# Nanobody edits against a Burkholderiales DUF7684 protein

The target is a DUF7684 domain-containing protein from Burkholderiales.

Target sequence: MSYSGKIVLFSASGYRPERDDVFLRDLLAARIELFCAVGVDAEKWEDALDWICIGEDELGEYVIVTTAHKDESLAEVVAFAEAFETRVPHSVQVVHR

Starting nanobody, numbered sequentially along the chain: QVQLQESGGGLVQAGGSLTLSCAVSGLDFDNLLMGWFRQAPGKEREFVAAISGTTGSIYYTDSVKGRFTISRDNAKNTVFLQMNSLKPEDTAVYYCAARPKVYYGGYSYYEPRLYWGQGTQVTVSS

Backbone model:
Amino acid sequence: MSYSGKIVLFSASGYRPERDDVFLRDLLAARIELFCAVGVDAEKWEDALDWICIGEDELGEYVIVTTAHKDESLAEVVAFAEAFETRVPHSVQVVHR
Amino acid sequence: QVQLQESGGGLVQAGGSLTLSCAVSGLDFDNLLMGWFRQAPGKEREFVAAISGTTGSIYYTDSVKGRFTISRDNAKNTVFLQMNSLKPEDTAVYYCAARPKVYYGGYSYYEPRLYWGQGTQVTVSS
């Protein structure tokens, strides 16, 4: 699966480790720069990716910027991600889970 | 001043149990992602377990699943690691770590700084 360096995760049903941890590890392996979570369990998604980065990449030498958006619509979070400055330009990719 | 103080390490026979504690001061305990890491002689430090103060989510590395339990006590600002069915391979210095979450406008993020304790030795003899 090919991922953009900017991911907005829209969570409809919440974070489930057995379903979702492979996806999160794939994001780390792809060396994405930004992960924005919105919807159900947004903070749990943020936590999970943060701990995957810290625990699986030499104590967090590669850091994905993670955010959780509790009070914003998907459109607002996409705009936030589009405006976020990364090391190289990326288009925003929305992932639904 | 931020301080993470581990305790509960020691020498134990294989198959035995220990409980590690990490008392936290100088940070808002309710907004911490807390974890345990360990470093065996000659090896890199590795993740063991984590618990989020904001969500309650719990994570374990595969090698300790079913044997170790992480928990927290908000009244004591303390995180625990219950280690059961210990193996010689669990021998290491165990470190607790904390990462504060910041709420800012309509979103939250984790501070880039990870705070570390000084470590407590766990030795499992065969």

Everything here is computational, with structures and outcomes alike coming from prediction and none from an assay.

## The acidic helix and the neighboring strand

The first mutant, L33→Y with T55→H, was predicted to be unfavorable for binding compared with its parent, the starting design. In CDR1, L33 had rested on target D50 and W51, while T55 in CDR2 touched target E43 and K44 and hydrogen-bonded to D47. Two larger rings may have crowded this helix, but the mutant had no reliable pose to check.

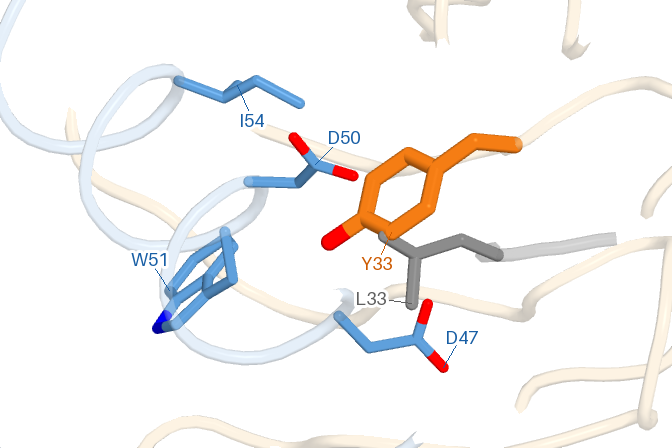
L33→Y near target D47, D50, W51 and I54, with the old side chain gray, the new one orange and target residues blue. Here and below, any dashes link polar atoms that lie close in one sampled model; the text counts only contacts that most of the models share.

Due to Y103→Q and S108→I in CDR3, the predicted interaction was undermined. Y103 had only grazed target E43, but S108 hydrogen-bonded to target E46 and paired its backbone with A68. Isoleucine has no hydroxyl to offer an acid, which may have mattered, though the complex was too uncertain to tell.

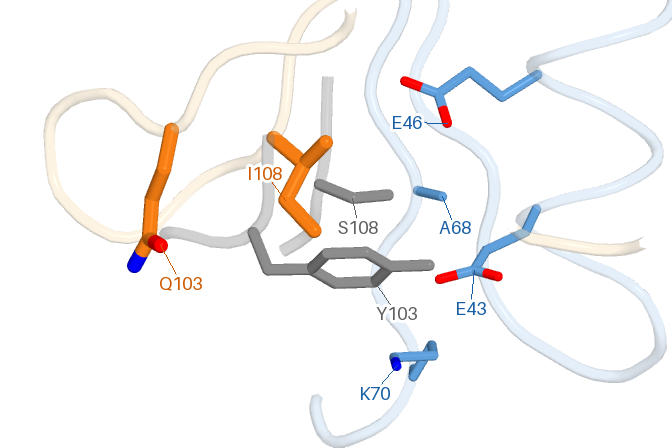
S108→I and Y103→Q near target E43, E46, A68 and K70.

So here's the deal with the K101→R, Y109→F mutant: it was predicted to bind about the same, and the parent stayed. K101 had formed salt bridges with target E43, E46 and D47. Arginine kept the latter two and hydrogen-bonded to the E43 backbone. F109 settled against target T67, and the backbone bond from 109 to E46 passed to binder Y110. Either positive side chain seemed to suit this acidic cluster.

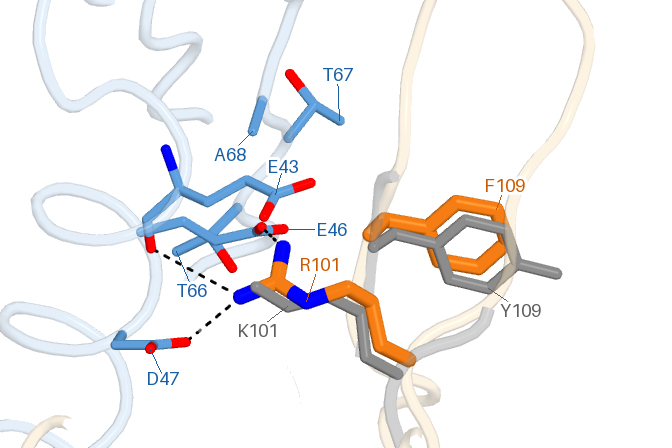
K101→R and Y109→F among target E43, E46, D47, T66, T67 and A68.

T55→A with G106→L came out neutral for predicted binding and was not kept. Alanine gave up the threonine's hydrogen bond to target D47 and most of its packing. In CDR3, L106 kept the backbone bond to target K70 and added contact with E72. A loss and a gain may have cancelled, or both may have been minor.

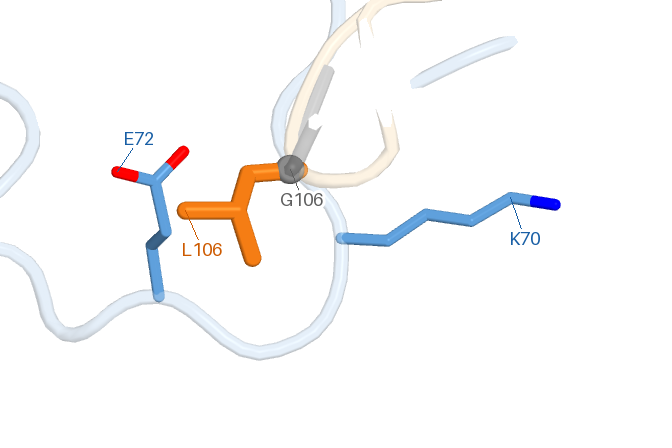
G106→L beside target K70 and E72.

With S52→N and Y107→A, the modelled interaction weakened. S52 in CDR2 had hydrogen-bonded to target D47, and Y107 in CDR3 had lain across target T67, H69 and F80. A methyl group cannot cover what an aromatic ring does, so lost packing is a plausible cause, although no dependable pose emerged.

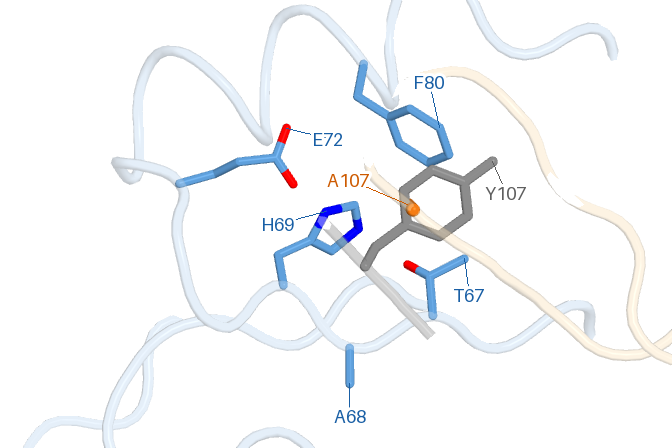
Y107→A near target T67, A68, H69, E72 and F80.

The Y103→H, S108→T mutant was predicted to bind worse, and it could not be placed on the target with confidence. Threonine retains the hydroxyl that serine used to reach target E46. Like isoleucine, however, it branches close to the backbone, which might disturb the pairing with target A68. Both mutants also replaced Y103, so that loss could equally be responsible.

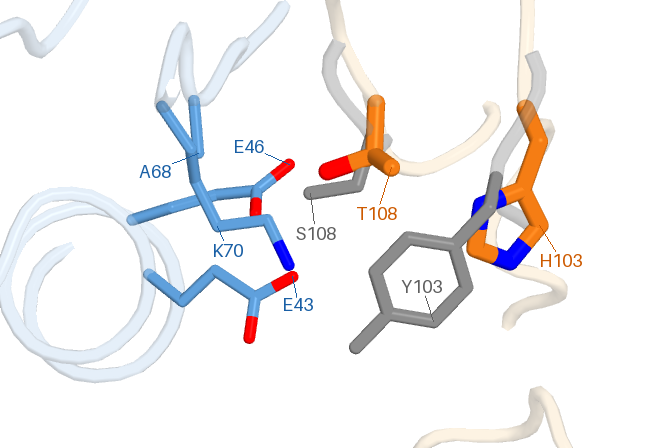
S108→T and Y103→H near target E43, E46, A68 and K70.

Y59→S with R99→Y was unfavorable for predicted binding. Y59 in CDR2 had covered target Y15, D47, A48 and W51, and R99 in CDR3 had lain against target I54 while forming a salt bridge with D50. The mutant, which gave no trustworthy pose, removed both a broad ring and a complementary charge.

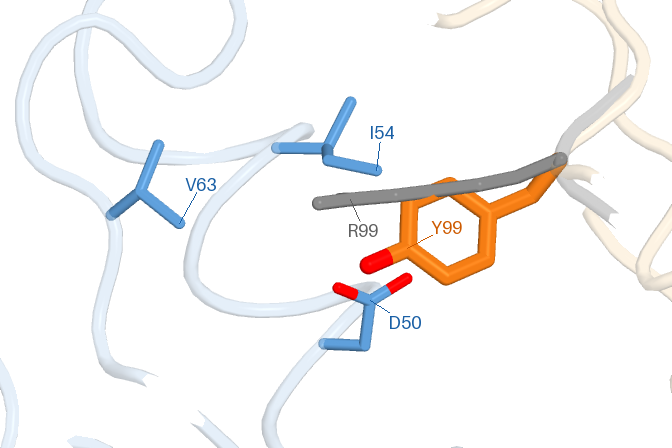
R99→Y overlaid on the parent's pose, near target D50, I54 and V63.

Due to T54→N, Y107→L and S108→Y, the computed interaction suffered. T54 in CDR2 had only brushed target E43 and D47, so I would suspect the CDR3 pair. Leucine offers target H69 and F80 less flat surface, and tyrosine is bulky for serine's spot by E46. With no firm pose, that remains a guess.

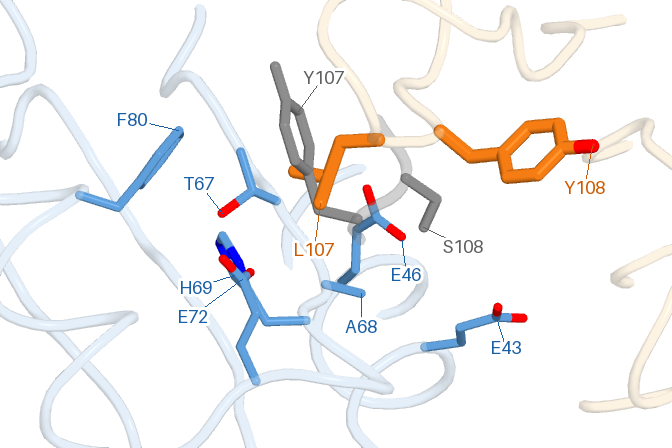
Y107→L and S108→Y overlaid on the parent's pose, near target E43, E46, T67, A68, H69, E72 and F80.

## CDR3 and the target's K70 loop

Here's the deal with the G106→K, Y109→Q, L114→S mutant: it was predicted to bind far better, and it became the parent. K106 kept the backbone bond to target K70 and reached E72, where a positive charge should be welcome. Q109 packed along target V65 and T67 in place of the old backbone bond to E46. Where L114 had grazed target I54, S114 made a backbone hydrogen bond to D57.

In the framework, W116 gained packing and a hydrogen bond with target E58, while F47 lost touch with target G55. No single edit can take the credit, especially as contacts with E72 and T67 had also appeared in the neutral mutants.

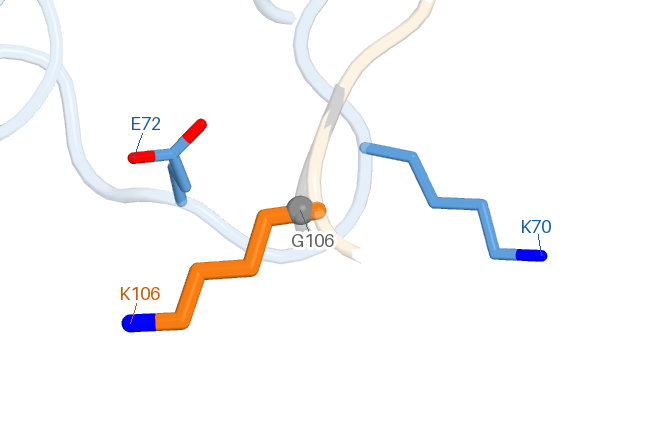
G106→K beside target K70 and E72.

K106→G, R113→N and S114→L together were predicted to be unfavorable for binding. G106 only skimmed target H69 through E72, without the K70 bond. N113 lost arginine's faint contact with target D57, L114 traded the D57 bond for packing on I54, and binder W116 let go of target E58. Removing two positive charges probably did not suit so acidic a surface.

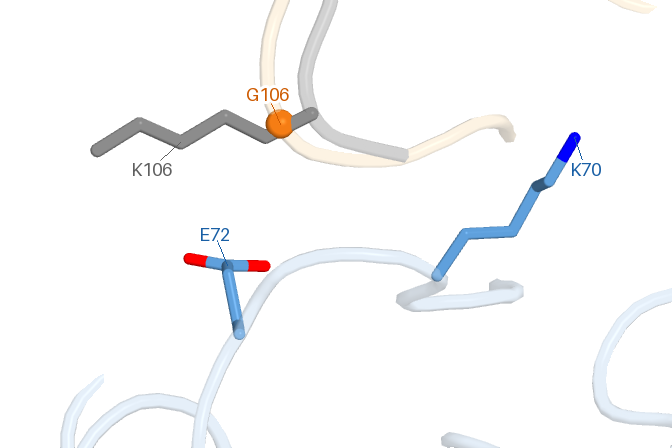
K106→G beside target K70 and E72.

With A50→P, K101→R and K106→P, the predicted interaction was badly undermined, leaving no credible pose. A50 in CDR2 had packed against target W51, and K106 had backbone-bonded to target K70. Proline lacks a backbone NH and restricts the chain's shape, which could upset either site. Since R101 had been tolerated earlier at the acidic cluster, the prolines are the likelier culprits.

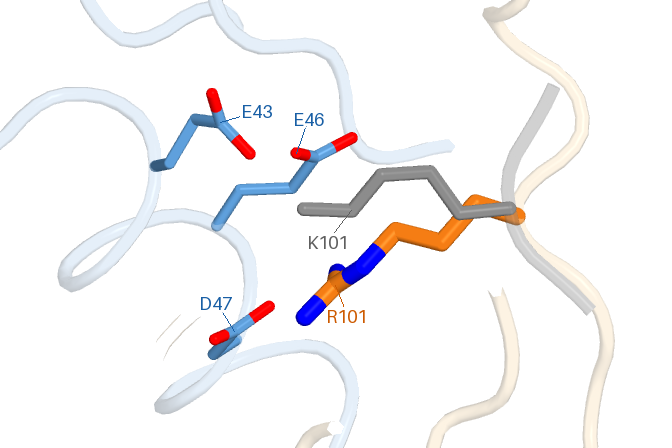
K101→R overlaid on the parent's pose, near target E43, E46 and D47.

The K106→G, R113→N mutant, with S114 left alone, was predicted to bind worse. Again the K70 bond, the E72 packing and the light touch on D57 vanished from the target side, and binder W116 left E58. So S114→L was not needed for a decline. Glycine had made the K70 bond in the starting design, so its effect apparently depended on the rest of the loop.

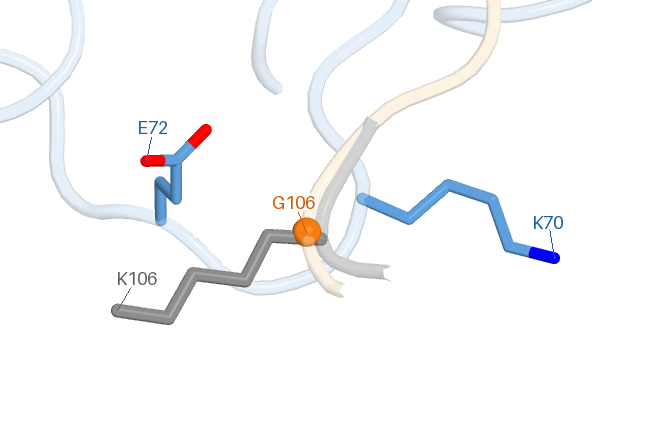
K106→G near target K70 and E72.

## The ends of CDR3 and the neighboring loops

A97→L with R99→G was strongly unfavorable for predicted binding, and no convincing complex formed. A97 had sat just within reach of target I54, perhaps with little room for leucine. Glycine at 99 removed both the salt bridge to target D50 and the long side chain lying against I54.

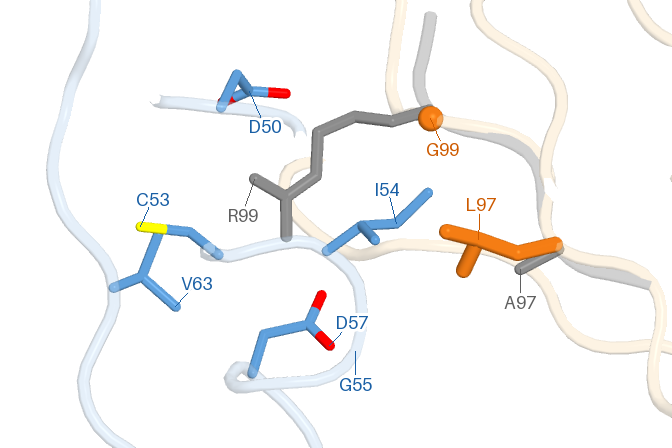
R99→G and A97→L overlaid on the parent's pose, near target D50, C53, I54, G55, D57 and V63.

Due to M34→L and S114→P, the modelled interaction was weakened. M34 in CDR1 had hardly reached target W51, and leucine made no steady contact. P114 lost the backbone bond to target D57, as expected without an NH to donate. Binder P112 gained packing on target V63, but Y103 lost a hydrogen bond to E43 and W116 lost E58, suggesting a wider shift in the loop.

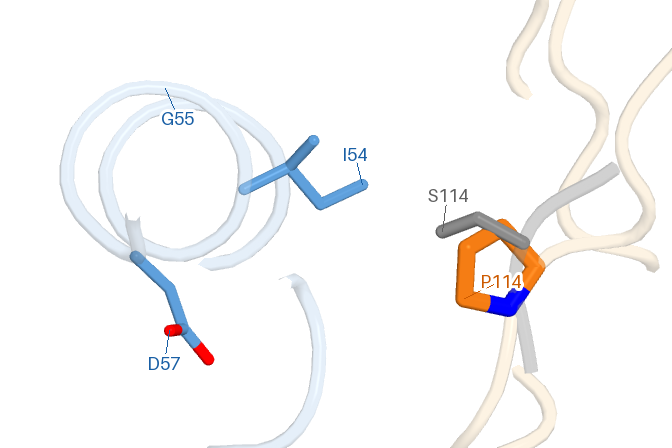
S114→P near target I54, G55 and D57.

As for the G35→A, S57→E mutant, it was predicted to bind better and became the parent. In CDR2, S57 had barely reached target K44, whereas the longer glutamate packed against it and formed a salt bridge. In CDR1, position 35 merely exchanged a faint contact with target W51 for one with I54. The charge pair is the natural explanation, though it was not tested alone. The gain came despite binder W116 losing its hydrogen bond to target E58.

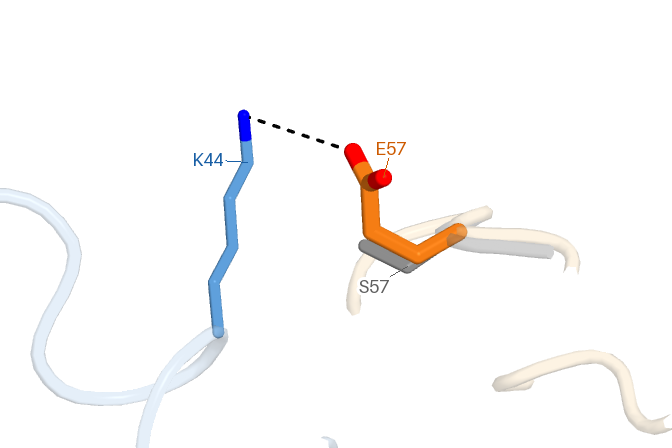
S57→E beside target K44.

R99→P with P112→G was very unfavorable for predicted binding, with no reliable pose. In this parent, R99 bridged both target D50 and D57, and P112 rested on target V63. The edits removed that charge and that packing, and shuffling proline and glycine may also have reshaped CDR3.

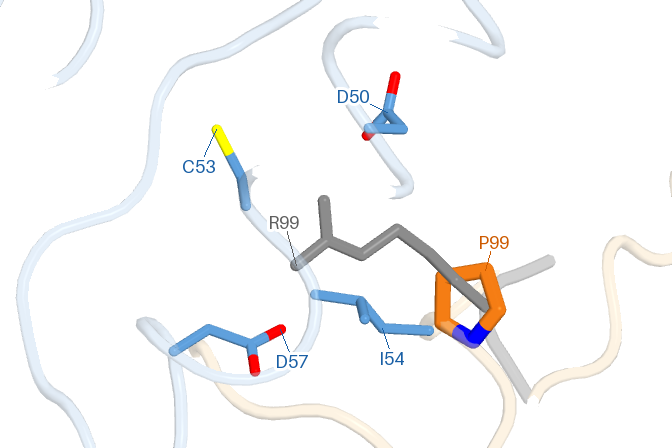
R99→P overlaid on the parent's pose, near target D50, C53, I54 and D57.

With S52→T, R99→L and Y103→V, the predicted interaction fell away sharply, and the pose was again uncertain. S52 had hydrogen-bonded to target D47, and Y103 had both packed on and bonded to target E43. Valine cannot make that bond, and leucine cannot replace arginine's salt bridges. Every mutant lacking R99 fared worse, though each carried other edits.

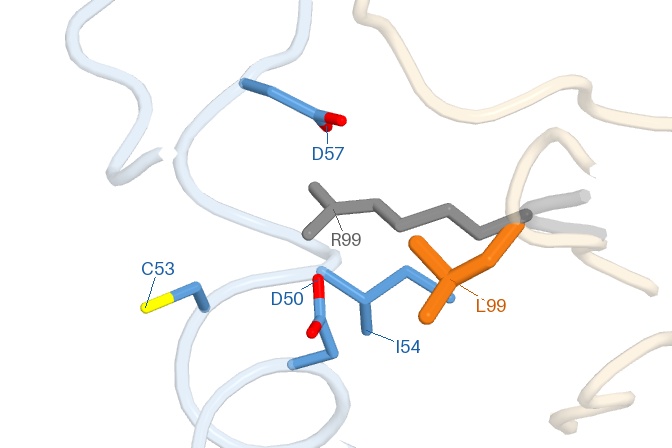
R99→L overlaid on the parent's pose, near target D50, C53, I54 and D57.

The G53→M, P100→A mutant was predicted to bind better and was kept. Neither position, in CDR2 and CDR3 respectively, steadily touched the target before or after. Elsewhere, binder R99 gained packing on target C53, S114 gained packing on D57, and K106 recovered its backbone bond to K70, which had lapsed in the parent. The loops may have settled differently, but direct contacts do not explain this result.

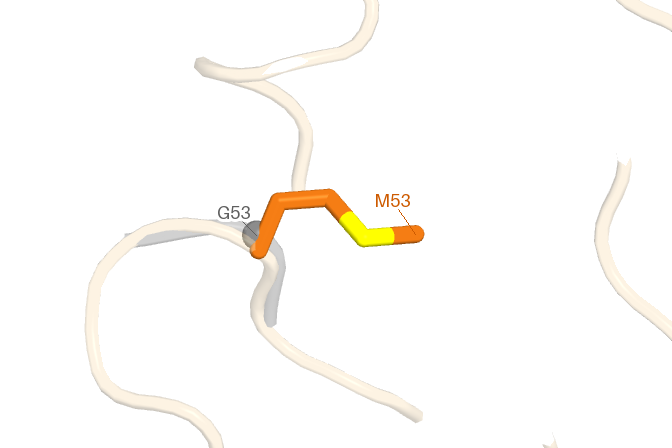
G53→M, with no target residue close enough to be drawn.

## What the target wants from a binder

The best design carried G35→A, G53→M, S57→E, P100→A, G106→K, Y109→Q and L114→S. It was predicted to bind far better than the start, with a confidently modelled interface.

Final sequence: QVQLQESGGGLVQAGGSLTLSCAVSGLDFDNLLMAWFRQAPGKEREFVAAISMTTGEIYYTDSVKGRFTISRDNAKNTVFLQMNSLKPEDTAVYYCAARAKVYYGKYSQYEPRSYWGQGTQVTVSS

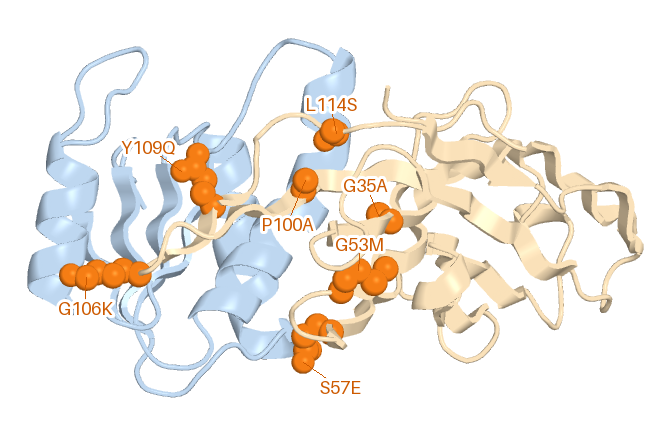
The whole final complex, with the target pale blue, the binder pale orange and side chains that differ from the start as orange spheres.

The predictions favor matching the charges along the target's helix. That means arginine at binder 99 for target D50, lysine or arginine at 101 for the E43, E46 and D47 cluster, and glutamate at 57 for K44. Hydroxyl-bearing binder residues S52, T55, Y103, S108 and Y110 supplied hydrogen bonds to the same acidic cluster, while L33, F37, F47, Y59 and W116 covered target W51 and I54.

Along the target's strand and loop, the predictions favor a CDR3 whose backbone at 106, 108 and 110 pairs with target K70, A68 and T66. They also favor an aromatic at 107 over target H69 and F80, and the combination of K106, Q109 and S114.

The edits to avoid, by these predictions, are replacing R99, shrinking Y59 or Y107, putting branched or bulky residues at 108, stripping the positive charges from 106 and 113, and introducing proline at 50, 106 or 114. All were tested alongside other edits, so each warning is an inference about the individual position.